Interviewer: The target is a DUF3836 domain-containing protein from Bacteroidaceae: MKATNLFKALAFSVLTLVSALNTEAKAQDNFITNDEVKNNLVVSRTIYKLDGNYLHNHIRYEFAYDEQNRLICKTANKWDGTSDKWEPYFQMTYRYEAGEIIMNYARWNESNHSYSKDMQQSVYALDEDNTPVVCQTVDKTVSMAEHK

The starting binder is a nanobody: EVQLLESGGGLVQPGGSLRLSCAASGRISSTDYIGWFRQAPGKGREFVATIRWSSGRTYYGDSVKGRFTISRDNSKNTAYLQMNSLRAEDTAVYYCAALKDDFLSAFFPDGYDYWGQGTQVTVSS

In silico complex, binder last:
Amino acid sequence: MKATNLFKALAFSVLTLVSALNTEAKAQDNFITNDEVKNNLVVSRTIYKLDGNYLHNHIRYEFAYDEQNRLICKTANKWDGTSDKWEPYFQMTYRYEAGEIIMNYARWNESNHSYSKDMQQSVYALDEDNTPVVCQTVDKTVSMAEHK
Amino acid sequence: EVQLLESGGGLVQPGGSLRLSCAASGRISSTDYIGWFRQAPGKGREFVATIRWSSGRTYYGDSVKGRFTISRDNSKNTAYLQMNSLRAEDTAVYYCAALKDDFLSAFFPDGYDYWGQGTQVTVSS
Repeated sequence: MKATNLFKALAFSVLTLVSALNTEAKAQDNFITNDEVKNNLVVSRTIYKLDGNYLHNHIRYEFAYDEQNRLICKTANKWDGTSDKWEPYFQMTYRYEAGEIIMNYARWNESNHSYSKDMQQSVYALDEDNTPVVCQTVDKTVSMAEHK
Repeated sequence: EVQLLESGGGLVQPGGSLRLSCAASGRISSTDYIGWFRQAPGKGREFVATIRWSSGRTYYGDSVKGRFTISRDNSKNTAYLQMNSLRAEDTAVYYCAALKDDFLSAFFPDGYDYWGQGTQVTVSS
């Protein structure tokens, strides 16, 4: 099954050593990534912004996999420099149906201490090589609009 | 280390064309995606196009399919977005973004790891 090989490739981490120097002239963001790998799978990824010689926390992902090493959950946390804490940001969950992958997106809701019911869902149809060729978004009726 | 530098934005009349460039610094692995997103005033970021760096396979948002073409030049670590038949509703800030090893996030801006500064495209008569 070619989709299994593709998804195993997506689930496998390539350890990436990235280093950068930031030149401040244009407020250009410069990113550095550190991956935590367990059993050849990336289980955590921390993304930093480089400012001169200083790394600032930015985003951290946690990845969960099923027993077939397929990605089933990507949990994002965002650094809040005011509180010096990682705060919950969003979560993507994945289900594998015959010929389809169903992904749900949810933002963190501080009031409920839970991920929002305001989910956006995407359905990926797979081709004969188990490569996603169609992405259809459903359940867009909830207000997630950016008003900034 | 990854840094993304967009260029090529500007003012253009309806029906016109523009070509955006996204030069990446640092290493782009064979499983990475480079994509374009856009944000019109008062709206969220909308998926425009993405390309898988290793295979060159491309994906497009429904609103731009047939008018925009994403491509890459491996020797320059650069992705391009050719925008033809531009319409007023294409007016937005266009962002280049990079995604490591997460194919299933390729159509969602919140899933992309690295972002450029954005370049303004204005389609006005």

Where do they meet?

Designer: Mostly where the binder's CDR3 loop lies across target strands bearing Tyr61, Lys74, Met92, Tyr105 and Tyr124. Numbering is sequential along each chain, not an antibody scheme. All structures and outcomes here are computed, with no experimental backing.

Interviewer: Where does the Asp32Ile + Phe108Ile mutant stand relative to the start?

Designer: Binder Asp32 has no stable contact, while Phe108 rests on target Met92, Met103, Gln120 and Ser122. The mutant is predicted to be ahead and becomes the current lead. The binder shifts, and Ile108 meets target Met92, Met103 and Tyr105. A compact branched chain may fit this hydrophobic patch better, though either mutation could be responsible.

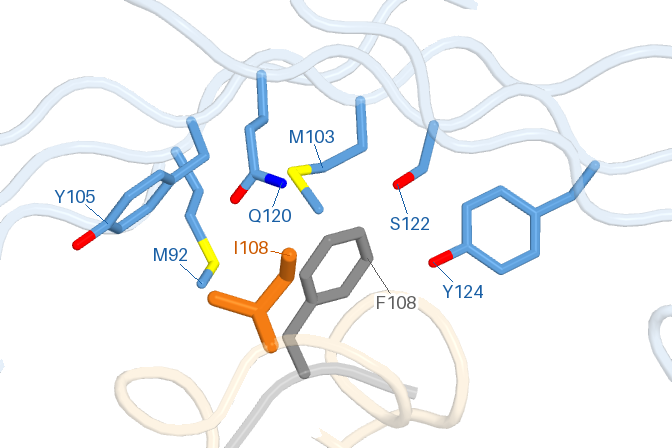
Phe108Ile near target Met92, Met103 and Tyr105, with the old side chain gray, the new one orange and target residues blue. Throughout, dashed lines are the polar contacts of just the one model drawn; the text goes by what most predictions agree on, which may be fewer bonds.

Interviewer: Explain what Ser105Leu does to predicted binding.

Designer: Binder Ser105 lies against target Met92. Leucine severely impairs predicted binding and is dropped. No reliable bound arrangement emerges, suggesting too little room for a bulky side chain.

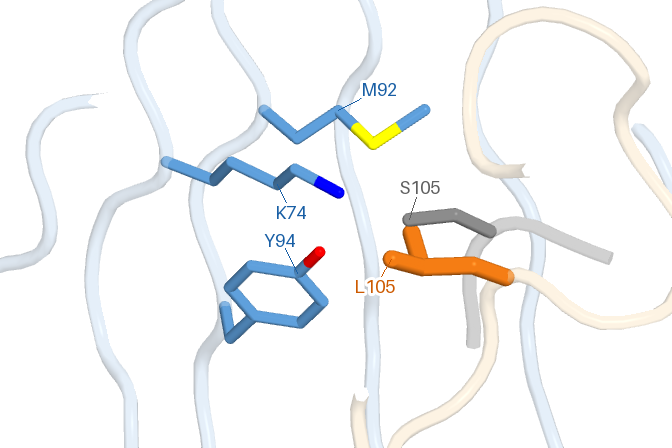
Ser105Leu near target Lys74, Met92 and Tyr94.

Interviewer: Is Tyr33Thr + Asp110Leu predicted to bind more strongly than the current lead?

Designer: Binder Tyr33 grazes target Pro132. Asp110 touches target Phe90, hydrogen-bonds to Tyr89 and Tyr105, and forms a salt bridge with Arg107. No, predicted binding is about equivalent, so neither mutation is kept. Leu110 rests against target Tyr89, Phe90 and Arg107; that packing and gains elsewhere may offset the lost polar bonds.

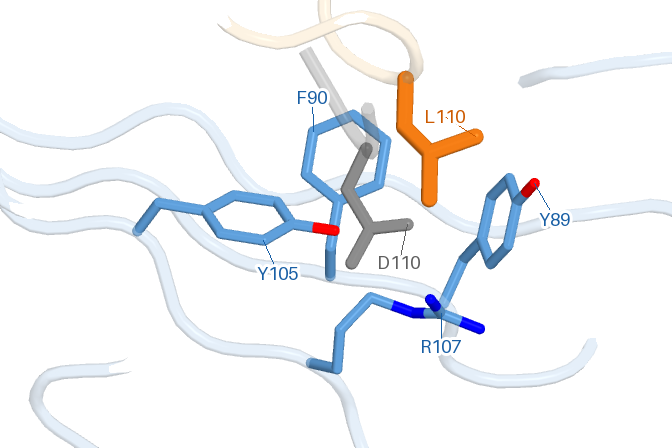
Asp110Leu among target Tyr89, Phe90, Tyr105 and Arg107.

Interviewer: How would Arg52Val change the interaction?

Designer: Arg52, in CDR2, only brushes target Thr131. Valine is expected to strengthen the interaction and is kept. It makes no lasting contact itself, but binder Asp102 and Ser105 gain hydrogen bonds to target Tyr94 and Lys74, respectively, so the benefit is probably indirect.

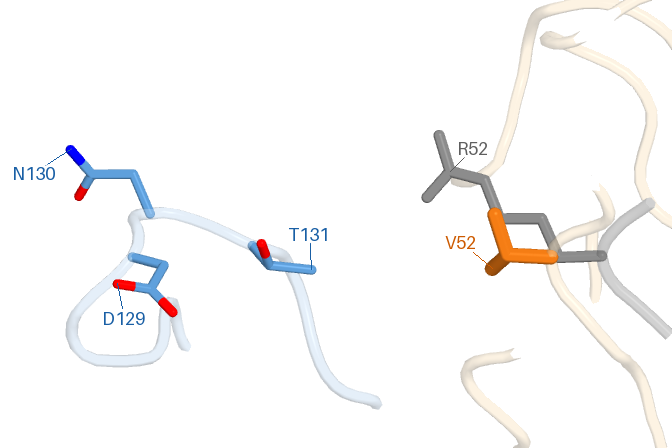
Arg52Val near target Asp129, Asn130 and Thr131.

Interviewer: Predict which way Gly26Ile + Asp110Val shifts affinity.

Designer: Binder Gly26 has no regular partner, while Asp110 bonds to target Tyr89, Tyr105 and Arg107. Predicted affinity drops, and the current lead stays. Val110 touches target Phe90 and Tyr105 without those bonds, and binder Ser105 loses its bond to target Lys74. Valine may compensate less well than leucine, though Ile26, still without a partner, could contribute.

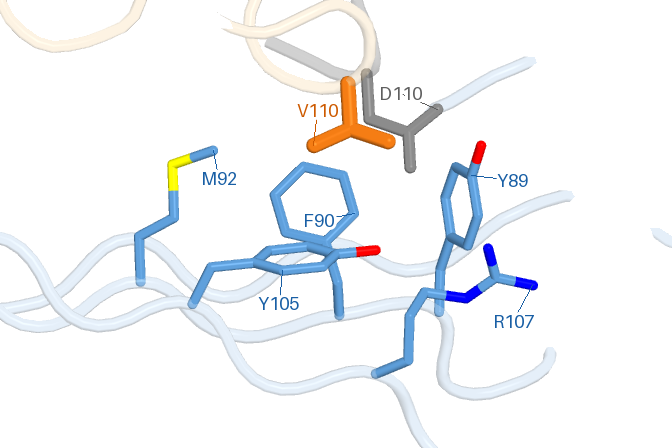
Asp110Val near target Tyr89, Phe90, Tyr105 and Arg107.

Interviewer: Where does Ser54Gly + Asp113Glu stand against the current lead?

Designer: Binder Ser54 has no stable contact; Asp113 touches target Ile47 and hydrogen-bonds to Tyr61. The mutant is predicted to be ahead, and both mutations carry forward. In a shifted pose, Glu113 keeps those contacts, adds packing against target Ile59 and Tyr61, and bonds through its backbone to His58. The extra reach plausibly helps, although Gly54 may matter without a contact of its own.

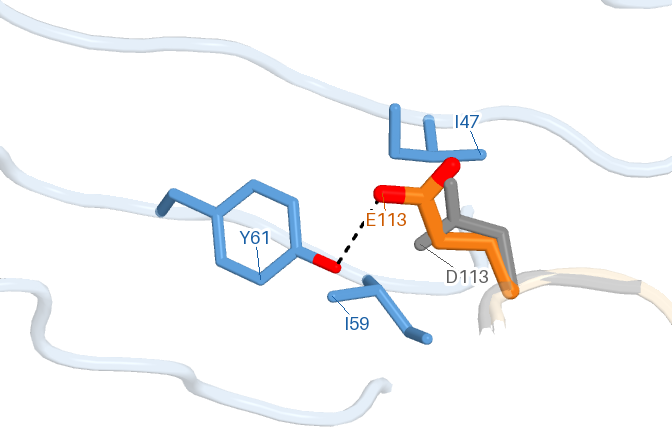
Asp113Glu near target Ile47, Ile59 and Tyr61, with the old binder laid onto the new pose.

Interviewer: What does Arg57Leu + Lys100Trp + Glu113Trp do to predicted binding?

Designer: Binder Arg57 skims target Thr131, Lys100 touches target Thr33, and Glu113 occupies the site just described. Predicted binding is greatly impaired, so all three are dropped. Leu57 loses touch, while the tryptophans retain most contacts. However, the binder moves, separating its Ile32 from target Phe31. Accommodating two large rings may disturb the wider fit.

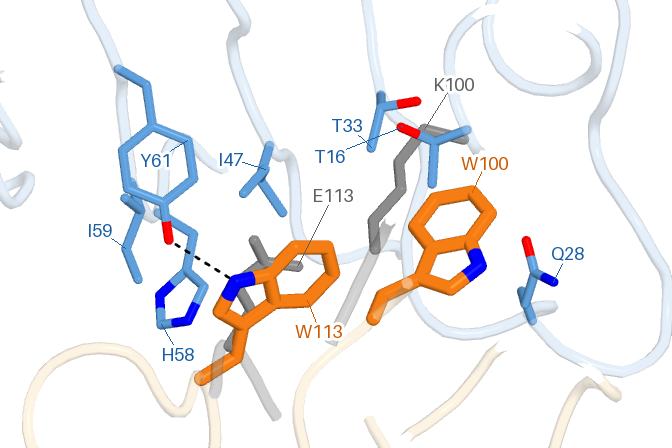
Glu113Trp and Lys100Trp near target Thr33, Ile47, Ile59 and Tyr61.

Interviewer: Is Ser29Tyr + Ile32Met + Asp110Val expected to be a stronger binder?

Designer: Binder Ser29 and Ile32 touch target Asp29 and Phe31, respectively, and Asp110 pairs with target Arg107. No, it is predicted to be far weaker and is discarded. It has no dependable pose. Valine at 110 again accompanies a setback, but the CDR1 changes could also be responsible.

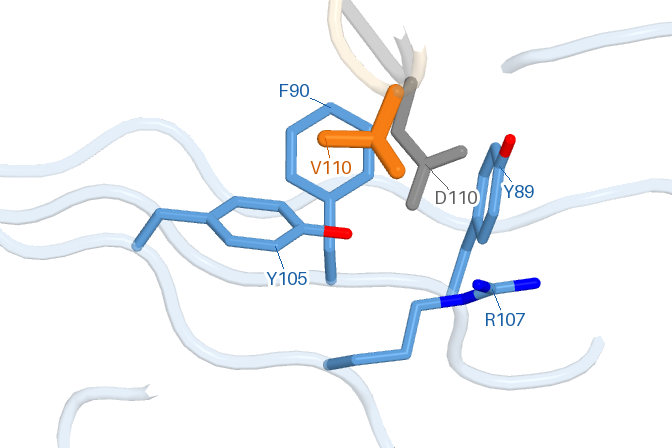
Asp110Val near target Tyr89, Phe90, Tyr105 and Arg107, with the mutant laid onto the earlier design's pose.

Interviewer: How would Arg27Gln + Leu104Phe + Ser105Thr change the interaction?

Designer: Binder Arg27 shares a backbone hydrogen bond with target Asn30. Leu104 nestles among target Tyr94, Ile101 and Tyr124, its backbone bonding to Tyr124, and binder Ser105 bonds to target Lys74. The modelled interaction weakens, so nothing is kept. All three bonds disappear, which probably outweighs Phe104's added contact with target Pro132, though no mutation can be singled out.

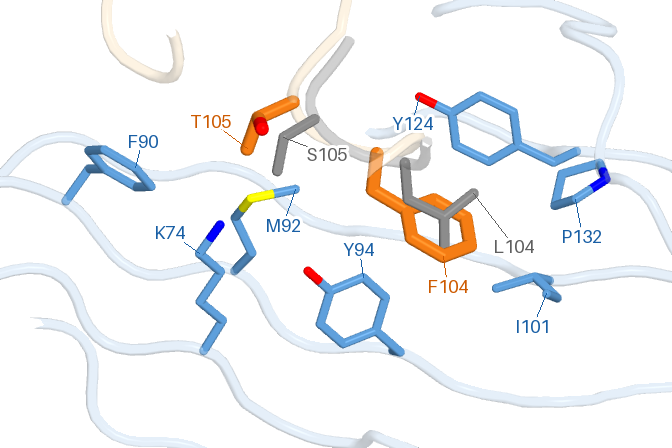
Leu104Phe and Ser105Thr near target Lys74, Met92, Tyr94 and Tyr124.

Interviewer: Which way should Gly26Ile + Phe103Ser + Ser105Ile move predicted affinity?

Designer: Binder Gly26 grazes target Asn30, Phe103 lies on target Tyr124 and Pro132, and Ser105 meets target Lys74 and Met92. Predicted affinity falls steeply, and the current lead stays. No convincing complex forms. Crowding at 105 would echo the leucine result, but losing the ring at 103 may also hurt.

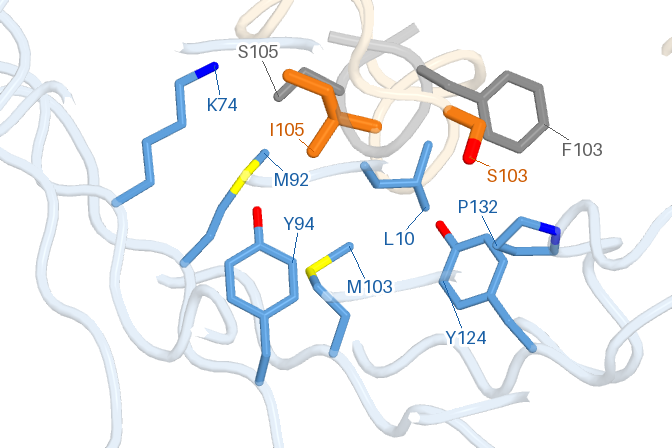
Ser105Ile and Phe103Ser near target Lys74, Met92, Tyr124 and Pro132.

Interviewer: Where does Leu104Ile + Asp110Glu stand?

Designer: Binder Leu104 fills the patch by target Tyr124, and Asp110 bonds to target Tyr105 and Arg107. The mutant is predicted to be far behind and is set aside. Its placement is uncertain. Both mutations preserve chemical character, so branching at 104 or length at 110 probably matters.

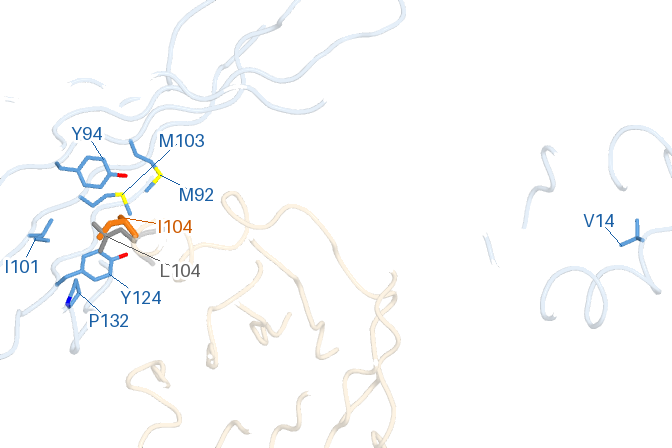
Leu104Ile near target Tyr94, Ile101 and Tyr124.

Interviewer: Explain the expected effect of Ala98Val + Phe103Tyr on binding.

Designer: Binder Ala98 touches target Phe31, and Phe103 touches target Tyr124 and Pro132. The pair impairs predicted binding and is dropped. Those contacts survive, and Tyr103 even adds a hydrogen bond to the backbone of target Val134. Local contacts don't explain the decline, although contacts with target Asp29 and Ser13 are lost elsewhere.

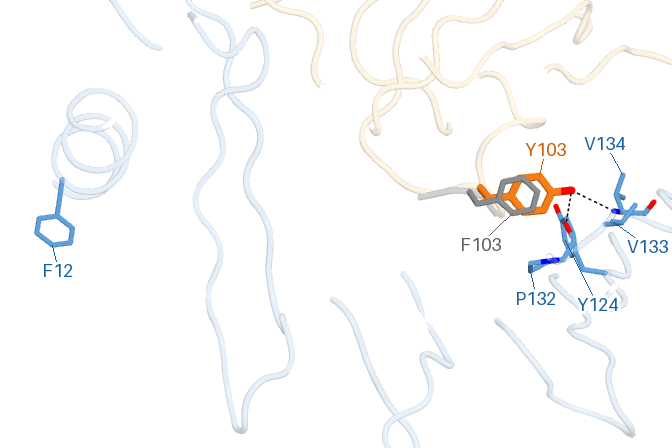
Phe103Tyr near target Tyr124, Pro132 and Val134.

Interviewer: Is Thr31Asn + Val52Arg + Lys100Gly predicted to be stronger than the current lead?

Designer: Binder Thr31 and Val52 lack stable contacts, while Lys100 leans on target Thr33. Yes, it is predicted to be stronger and becomes the current lead. Asn31 and Arg52 find no partner, and Gly100 only brushes target Phe31. The pose shifts, however, and binder Ser29 and Ile32 engage target Asn30. Glycine might permit that resettling, but its role isn't isolated. Arginine's return suggests that valine at 52 is dispensable in this setting.

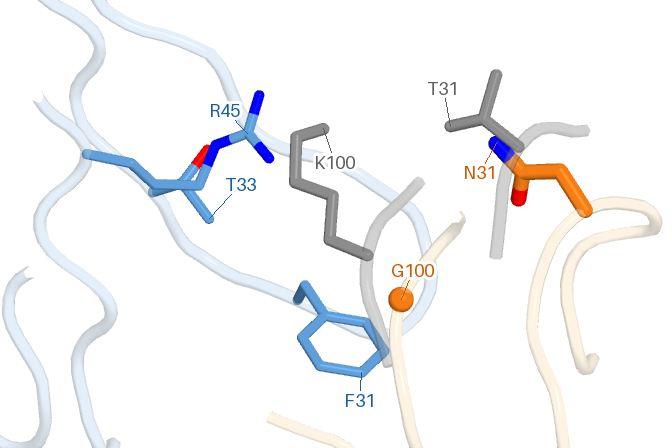
Lys100Gly and Thr31Asn with target Phe31, Thr33 and Arg45.

Interviewer: How would Ser29Asp + Glu113Asn change the interaction?

Designer: Binder Ser29 hydrogen-bonds to target Asn30. Glu113 contacts target Phe31, Ile47 and Ile59 and bonds to His58 and Tyr61. The predicted interaction weakens greatly, so neither mutation stays. With the binder displaced, its Asp29 loses contact and Asn113 retains only target Ile47. Asparagine may be too short for this site, though both anchors suffer together.

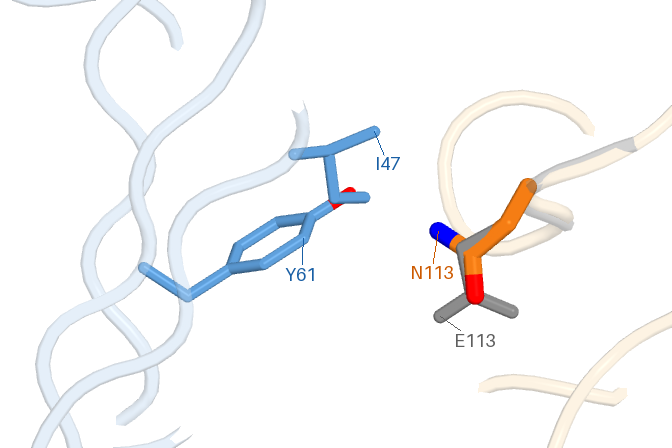
Glu113Asn near target Ile47 and Tyr61, with the old binder laid onto the new pose.

Interviewer: Predict the direction of the affinity shift for Leu99Tyr + Ile108Leu.

Designer: Binder Leu99 skims target Phe31, while Ile108 sits among target Met92, Met103, Tyr105 and Gln120. Predicted affinity goes sharply downward, and the pair is rejected. There is no trustworthy pose to inspect. Tyrosine may crowd the loop, or leucine's shape may suit the patch poorly.

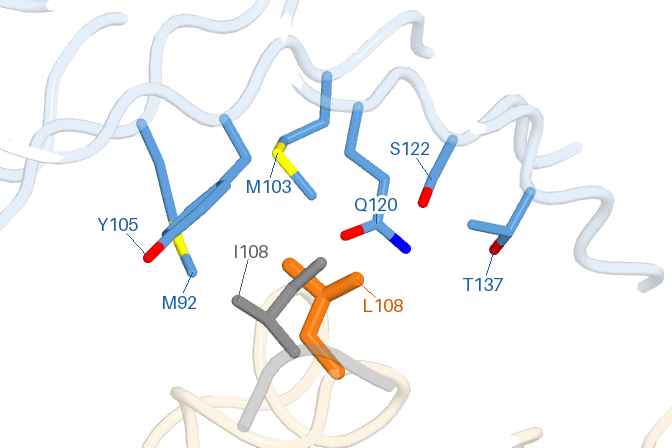
Ile108Leu near target Met92, Met103, Tyr105 and Gln120.

Interviewer: Where does Arg27Gly + Leu104Phe + Ile108Asp stand?

Designer: Binder Arg27 and Leu104 make backbone bonds to target Asn30 and Tyr124, respectively, and Leu104 and Ile108 cover hydrophobic surface. The mutant is predicted to be far behind, so the current lead stays. It finds no reliable placement. Burying aspartate's charge against the target's methionines is probably costly, but the other mutations may share the blame.

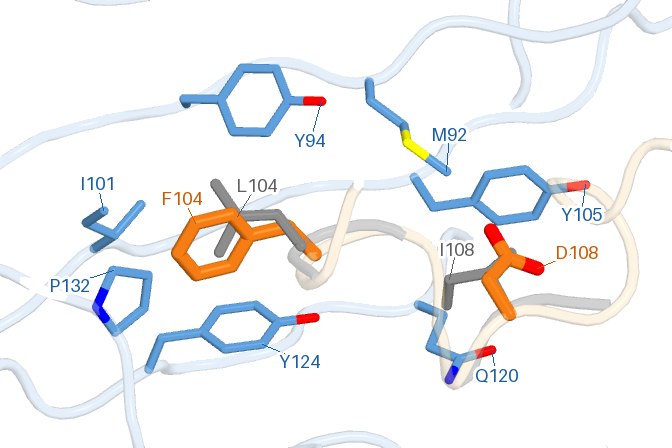
Leu104Phe and Ile108Asp near target Met92, Tyr94, Tyr105 and Tyr124, with the mutant laid onto the earlier design's pose.

Interviewer: Which design is best overall?

Designer: The one carrying Thr31Asn + Asp32Ile + Ser54Gly + Lys100Gly + Phe108Ile + Asp113Glu: EVQLLESGGGLVQPGGSLRLSCAASGRISSNIYIGWFRQAPGKGREFVATIRWGSGRTYYGDSVKGRFTISRDNSKNTAYLQMNSLRAEDTAVYYCAALGDDFLSAFIPDGYEYWGQGTQVTVSS

It is predicted to bind far better than the start, with a confidently modelled interface.

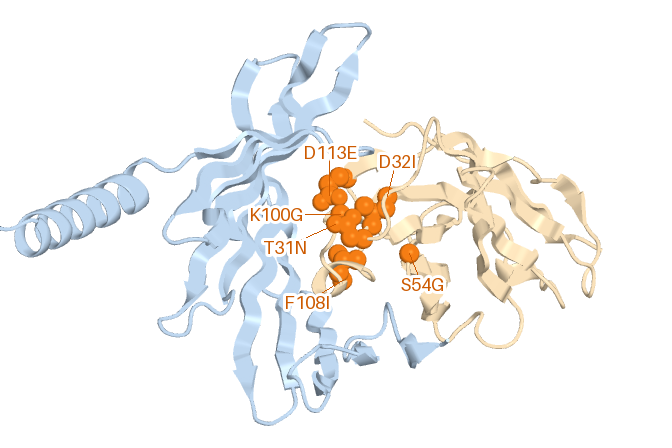
The whole final complex, with the target pale blue, the binder pale orange and side chains that differ from the start as orange spheres.

Interviewer: What does this target want from a binder?

Designer: The predictions favor a closely fitted hydrophobic CDR3: Phe103, Leu104 and Phe107 around target Tyr124, and Ile108 on target Met92 and Met103. Polar anchors accompany it, with Asp102 and a small Ser105 at target Lys74, and Glu113 reaching across target Ile47 to Tyr61. Asp110 suits target Arg107, though leucine appears tolerable there. Binder Tyr114 and Ile32 cover target Phe31, while Ser29 bonds to target Asn30.

They most clearly disfavor bulk at binder position 105. Less certainly, since these mutations come in groups, they disfavor replacing Phe103 or Leu104, leucine or aspartate at 108, valine or glutamate at 110, and asparagine or tryptophan at 113.